Client: What is the target, and what is its binding site like?

Consultant: It is the ribosomal processing cysteine protease Prp. The site spans helices, strands and loops, with a largely hydrophobic surface flanked by acidic and aromatic side chains.

Client: Here is the target sequence: MIKVTVFRNDNGICKGFQCMGHAGYAGFGQDIVCAAVSVLVVNTINSIEEFTDDAIACEVKEENGDVKLEFTADISNESRLLVESMLLGLRGVEQEYGKDFIVIED

And the starting minibinder: GERSERFARLIELLAEDLSRIDPDNASEAILSFLEGGLAFFEEARESDDPAVREAAAEAARKLRPRIREIRRRLSQ

Co-folded model of the target and the binder:
Amino acid sequence: MIKVTVFRNDNGICKGFQCMGHAGYAGFGQDIVCAAVSVLVVNTINSIEEFTDDAIACEVKEENGDVKLEFTADISNESRLLVESMLLGLRGVEQEYGKDFIVIED
Amino acid sequence: GERSERFARLIELLAEDLSRIDPDNASEAILSFLEGGLAFFEEARESDDPAVREAAAEAARKLRPRIREIRRRLSQ
Repeated sequence: MIKVTVFRNDNGICKGFQCMGHAGYAGFGQDIVCAAVSVLVVNTINSIEEFTDDAIACEVKEENGDVKLEFTADISNESRLLVESMLLGLRGVEQEYGKDFIVIED
Repeated sequence: GERSERFARLIELLAEDLSRIDPDNASEAILSFLEGGLAFFEEARESDDPAVREAAAEAARKLRPRIREIRRRLSQ
């Protein structure tokens, strides 16, 4: 089961996110869900870095592939849209496969 | 730099996850998703950073035969 956690400030503005559970493969279809989540997350991080000057801290744990991204200064409107686009895709995966495969905690 | 090294590692993580997909488990939705991933890797192959180019090229190399096999199975 993959868990995606979104961090928001008091105004509801995204300050970051964390994706965990890649190394915990189990059951039919988890390989597909892990691949989908990885593409969405990696594309989003790359887009933030390529298209914005926002300050971020991003950690990838080599042992299990857990990913954490935090905005360390103000978040641009572009990055806010990119993160919301990622979440739209992740919720689609959640709807198709169910909460046994992916849970989004926002 | 550190940004480029992190991105290369993210590409490697992604390639590993995609390489684990069993073609017997794939669907039209999964094929479309993998084709998007390939397009992403092909774009990343044009990076100014050699580590990113190399990671993206390897990721694309692993993914292409998976896509071809899945297409073949779904067309049957």

Consultant: All structures and binding changes here are computed, not measured.

Client: What do the binder substitutions Leu18→Tyr and Phe33→Met do?

Consultant: The variant is predicted to bind worse than the start, which stays. These positions lie in helices 1 and 2, but neither design can be placed reliably on Prp, so contacts cannot explain it.

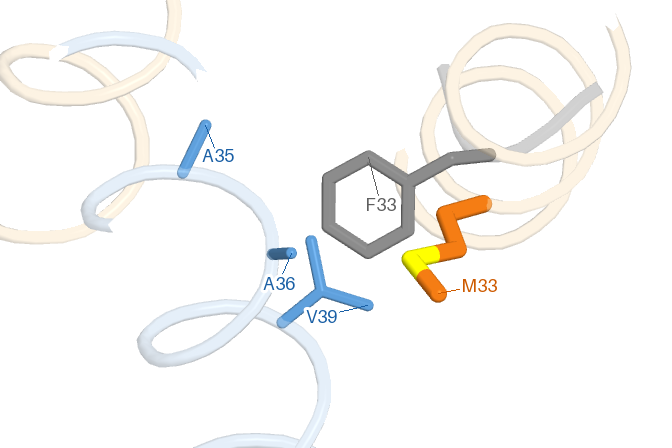
Phe33→Met, with the old side chain gray, the new one orange, and target Ala35, Ala36 and Val39 blue. Throughout, dashed lines are the polar contacts of just the one model drawn; the text follows the consensus of the predictions, so the two can differ.

Client: And Arg9→Lys, Leu13→Ile and Asn25→His?

Consultant: Predicted binding is about the same, so the start stays. With conservative changes in helix 1 and a histidine in the following loop, the binder's placement remains uncertain.

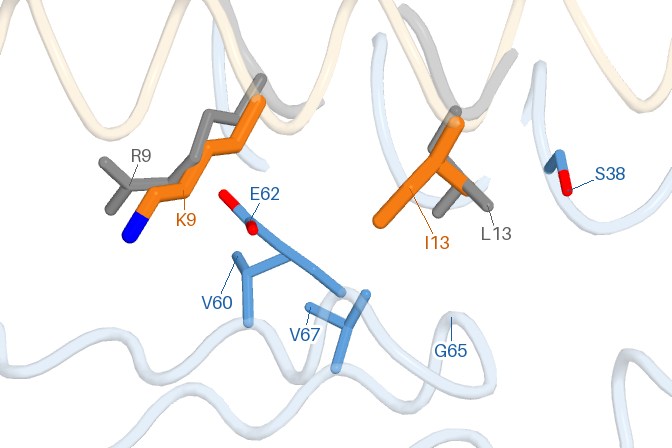
Leu13→Ile and Arg9→Lys, with target Val60, Glu62 and Gly65.

Client: What about Gly1→Ser with Asn25→His?

Consultant: The modelled interaction is essentially unchanged, and neither is kept. The binder's terminal Ser1 makes no lasting contact. Its His25 rests against target Phe28 and hydrogen-bonds to Asp31, so a plausible contact need not bring a gain.

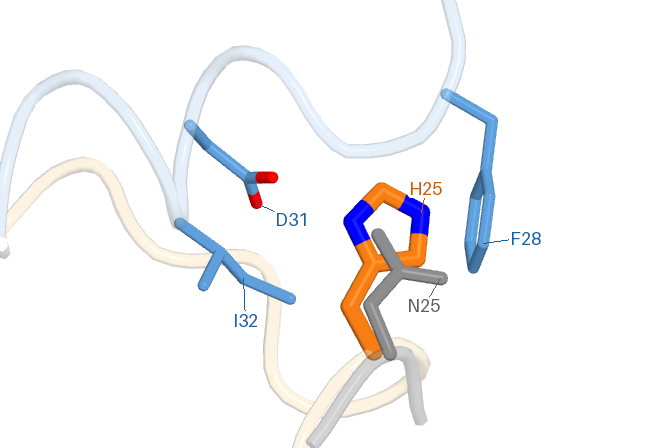
Asn25→His, with target Phe28, Asp31 and Ile32.

Client: How do Arg3→Tyr and Leu18→Lys fare?

Consultant: They are predicted to bind worse, leaving the start in place. Helix 1 loses a charge at one position and gains one at another, but there is no dependable arrangement to interpret.

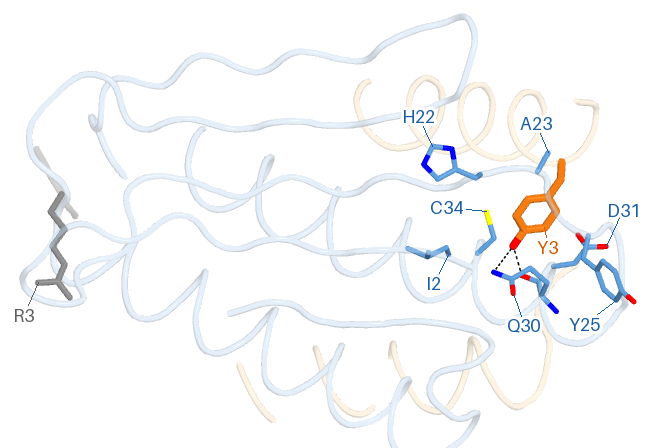
Arg3→Tyr, with the old binder overlaid on the new pose, and target His22, Tyr25 and Asp31.

Client: And Phe7→Lys, Arg9→Lys and Asn25→His?

Consultant: This is predicted to bind better and becomes the best design so far. Binder Lys9 lies against target Val60 and forms a salt bridge with Glu62, while binder His25 meets target Phe28 and hydrogen-bonds to Asp31. Binder Lys7 only grazes target Glu49. Lysine may suit that acidic neighborhood better than phenylalanine, but no trial isolates it.

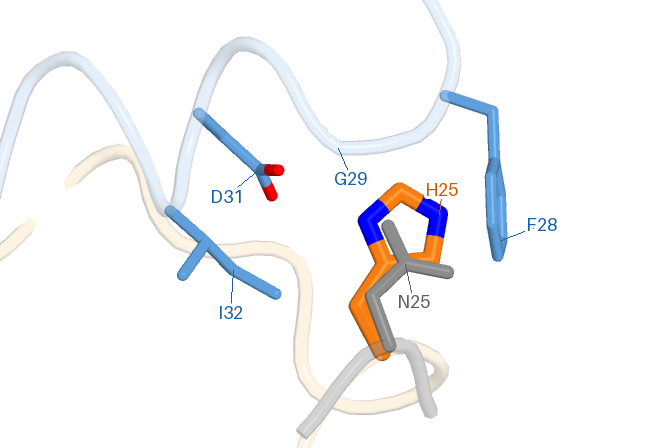
Asn25→His, with target Phe28, Gly29, Asp31 and Ile32.

Client: What follows from Glu16→Lys and Arg20→His?

Consultant: The modelled interaction gets stronger, and both carry forward. In helix 1, Arg20's hydrogen bond to the backbone of target His22 gives way to His20 packing against target Tyr25. Binder Lys16 brushes that tyrosine, whereas Glu16 had no persistent contact. Binder Asp17 also gains a hydrogen bond to it and contact with target Cys34, suggesting a closer local fit.

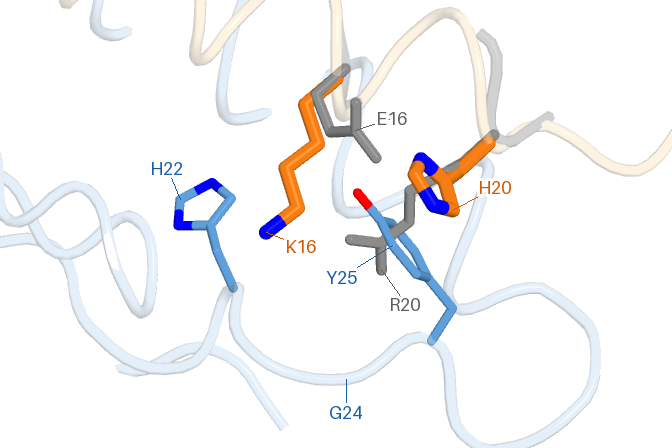
Arg20→His and Glu16→Lys, with target His22, Gly24 and Tyr25.

Client: What about Lys7→Val and Leu10→Ile?

Consultant: The pair is predicted to bind far worse and is dropped. Binder Leu10 had nestled among target Val42, Ile45 and Val60, with binder Lys7 near target Glu49; now no reliable placement emerges. Both replacements branch close to the backbone, which may strain the helix or spoil its packing.

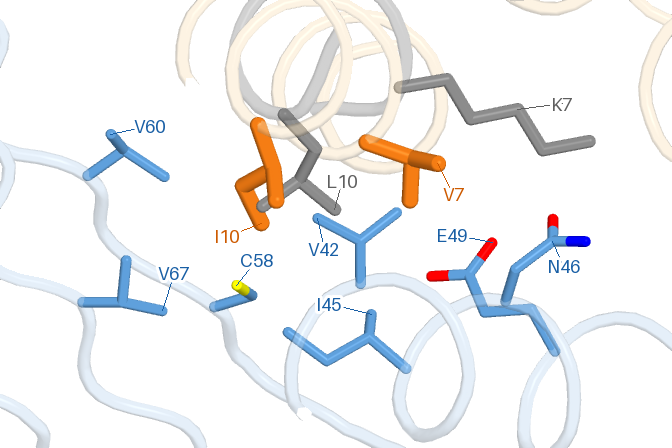
Leu10→Ile and Lys7→Val, with target Val42, Ile45, Glu49 and Val60.

Client: And Glu12→Asn with Leu13→Ile?

Consultant: The modelled interaction strengthens, making this the best design so far. Binder Glu12 sat near the similarly charged target Glu62, whereas Asn12 hydrogen-bonds to it, plausibly turning repulsion into attraction. Binder Ile13 keeps leucine's contact with target Gly65 and adds Glu62, and binder Arg6 reaches target Val60.

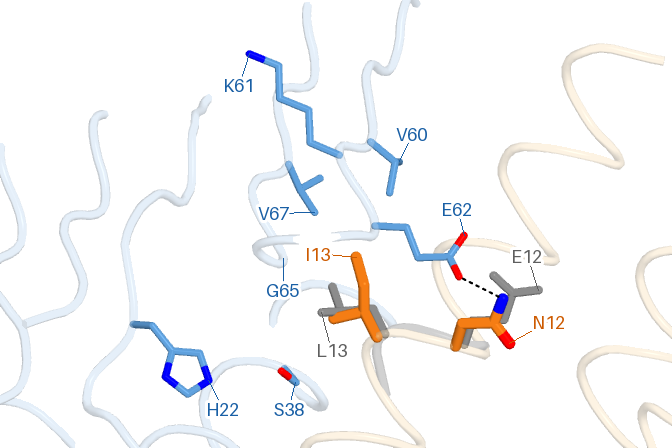
Leu13→Ile and Glu12→Asn, with target Val60, Glu62 and Gly65.

Client: How about Ile13→Tyr, His20→Lys and Asp22→Tyr?

Consultant: Predicted binding is far worse, so none is kept. Binder Tyr13 reaches target Ser38, Val42 and Val67 and hydrogen-bonds to the Gly65 backbone, while binder Tyr22 adds packing against target Asp31. However, binder position 20 loses target Tyr25, and binder Asn12 loses its bond to target Glu62. The added bulk may displace more useful contacts.

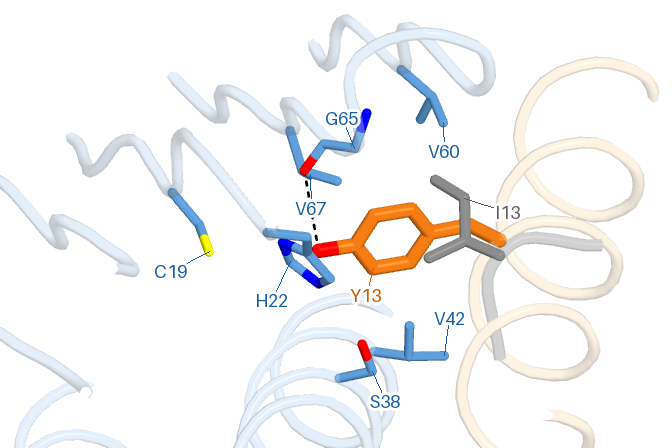
Ile13→Tyr, with target Ser38, Val42, Gly65 and Val67.

Client: And Arg6→Leu, Lys9→Arg and His20→Ile?

Consultant: The modelled interaction gets much weaker, and these are set aside. Binder Leu6 cannot keep arginine's salt bridge with target Glu49, binder Ile20 leaves target Tyr25, and binder Leu10 slips off target Val60. A salt bridge from binder Arg9 to target Glu62 apparently fails to compensate.

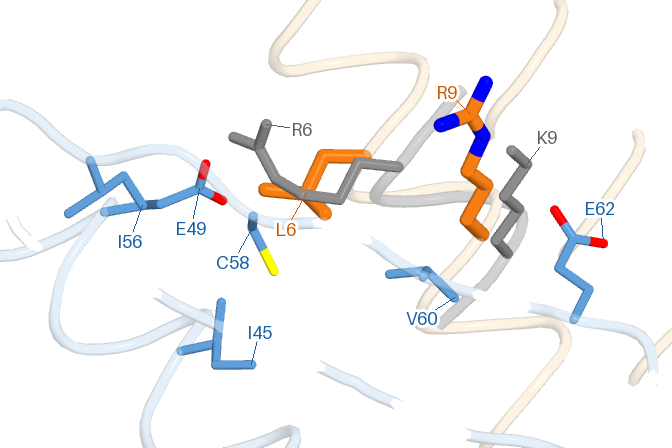
Arg6→Leu and Lys9→Arg, with target Glu49, Cys58, Val60 and Glu62.

Client: What do Ser4→Gly and Asp22→Leu do?

Consultant: Together they are predicted to bind better, and both are kept. Binder position 4 has no stable contact either way. In the loop, Leu22 retains the backbone hydrogen bond to target Asp31 and now packs against Asp31 and Phe28. Neighboring binder residues gain contacts with target Phe28 and Ile32. Removing a negative charge beside an aspartate may help the loop settle.

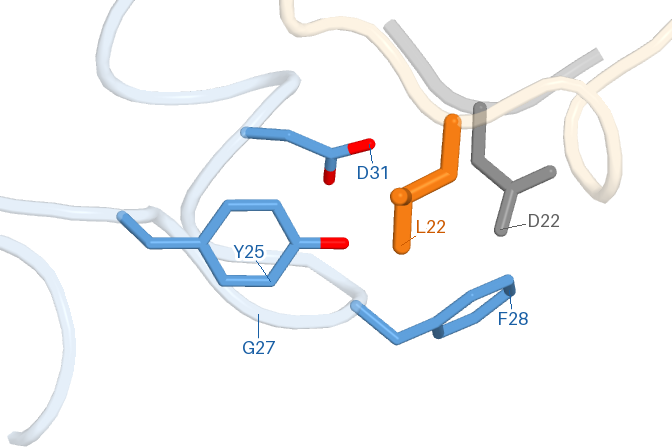
Asp22→Leu, with target Tyr25, Phe28 and Asp31.

Client: And Arg3→Gly with Lys9→Arg?

Consultant: This variant is predicted to bind far worse and is discarded. Binder Gly3 loses arginine's packing and salt bridge with target Glu49, while binder Arg9 touches target Val60 and Glu62 as lysine did. The lost charge pair is a plausible cause, and consecutive glycines may fray the helix, though Arg9 could contribute.

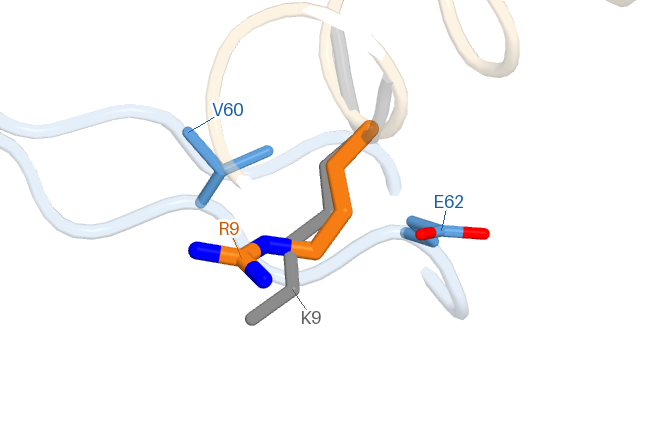
Lys9→Arg, with target Val60 and Glu62.

Client: What about Leu14→Glu, Ile21→Leu and Phe33→Met?

Consultant: The modelled interaction weakens sharply, so the best design so far stands. The original residues covered target Ile32, Ala35, Ser38 and Val39, and the variant has no trustworthy placement. Burying glutamate where binder Leu14 met target Val39 would probably be costly, but the substitutions cannot be separated.

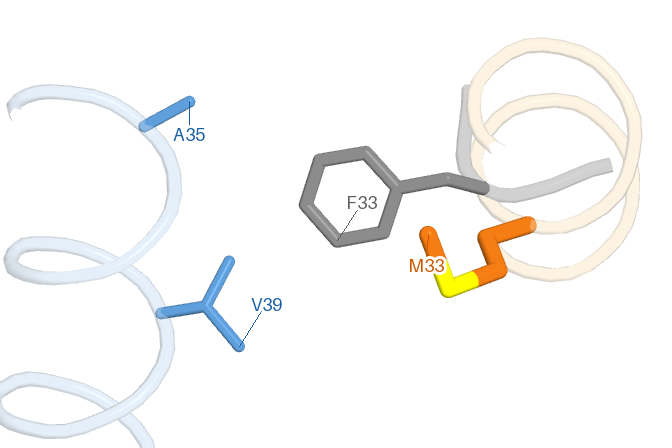
Phe33→Met, with the variant overlaid on the earlier design's pose, and target Ala35 and Val39.

Client: How do Arg3→Phe and Leu22→Phe fare?

Consultant: They are predicted to bind much worse, and neither stays. Binder Phe3 still touches target Glu49 but cannot form a salt bridge. Binder Phe22 keeps leucine's contacts and adds target Gly27, so suspicion again falls on losing Arg3.

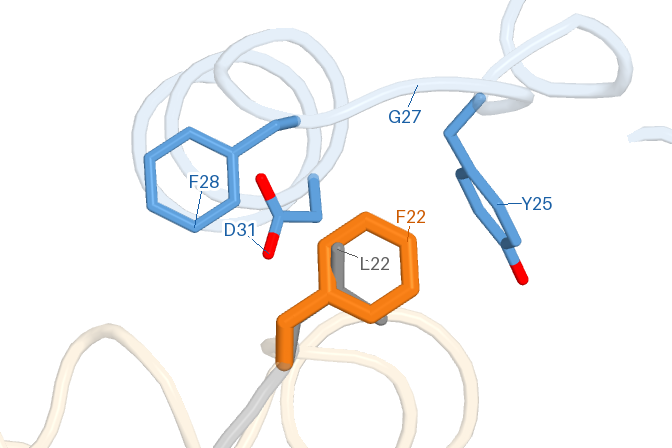
Leu22→Phe, with target Gly27, Phe28 and Asp31.

Client: And Leu22→Glu, Phe33→Gln and Phe40→Tyr?

Consultant: The modelled interaction gets stronger, and all three carry forward. In helix 2, Tyr40 hydrogen-bonds to target Asn46, which phenylalanine only skimmed, while Gln33 gives up packing against target Ala35 and Val39. Binder Glu22 keeps just the backbone bond to target Asp31, so position 22 evidently need not be hydrophobic or uncharged. Binder Leu14 gains target Val42, and binder Lys16 and Asp17 engage target Tyr25. These gains may together outweigh the lost packing.

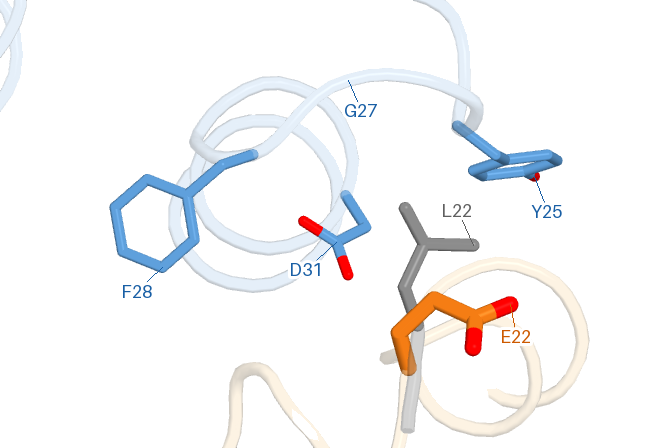
Leu22→Glu, with target Tyr25, Phe28 and Asp31.

Client: What about Leu10→Met and Lys16→Glu?

Consultant: Predicted binding is worse, so both are dropped. Binder Met10 keeps target Val42, Ile45 and Val60 but loses Val67, and binder Glu16 scarcely reaches target Tyr25, where lysine packed. Both positions appear to fit less snugly.

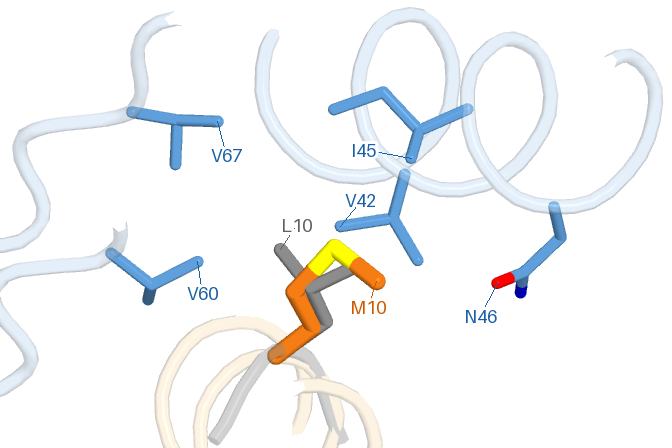
Leu10→Met, with target Val42, Ile45, Val60 and Val67.

Client: Which design is best overall?

Consultant: The one from the trial introducing Glu22, Gln33 and Tyr40, which is predicted to bind far better than the start. It also carries Gly4, Lys7, Lys9, Asn12, Ile13, Lys16, His20 and His25.

Its sequence is: GERGERKAKLINILAKDLSHIEPDHASEAILSQLEGGLAYFEEARESDDPAVREAAAEAARKLRPRIREIRRRLSQ

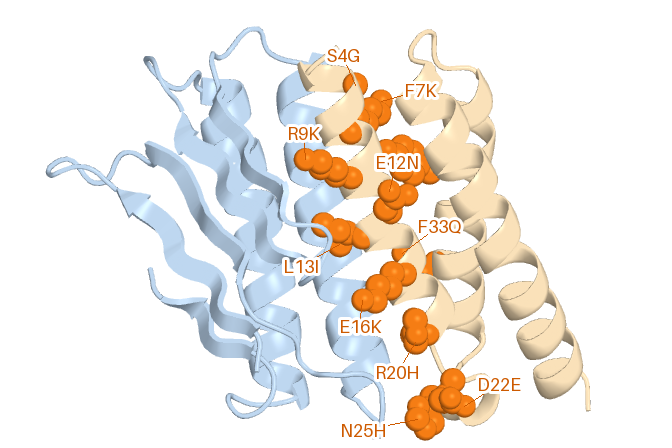
The final complex, with the target pale blue, the binder pale orange, and side chains that differ from the start as orange spheres.

Client: So what does this target want from a binder?

Consultant: The predictions favor a helix with aliphatic side chains at its center: Leu10, Ile13, Leu14 and Leu18, over a target surface including Ala35, Val39, Val42, Ile45 and Val60. Around these, they favor binder Arg3 and Arg6 pairing with target Glu49, binder Lys9 and neutral Asn12 beside target Glu62, and binder Lys16, Asp17 and His20 around target Tyr25.

In the binder's loop, Ile21 covers target Ile32, while His25 and the backbone of position 22 hold target Asp31. Helix 2 offers Tyr40 as a hydrogen-bond partner for target Asn46.

Because substitutions came in groups, individual preferences are inferences. Still, the predictions argue against removing either arginine, putting charge at position 14, enlarging position 13 to tyrosine, or replacing Leu10 or His20, even when new contacts appear in exchange.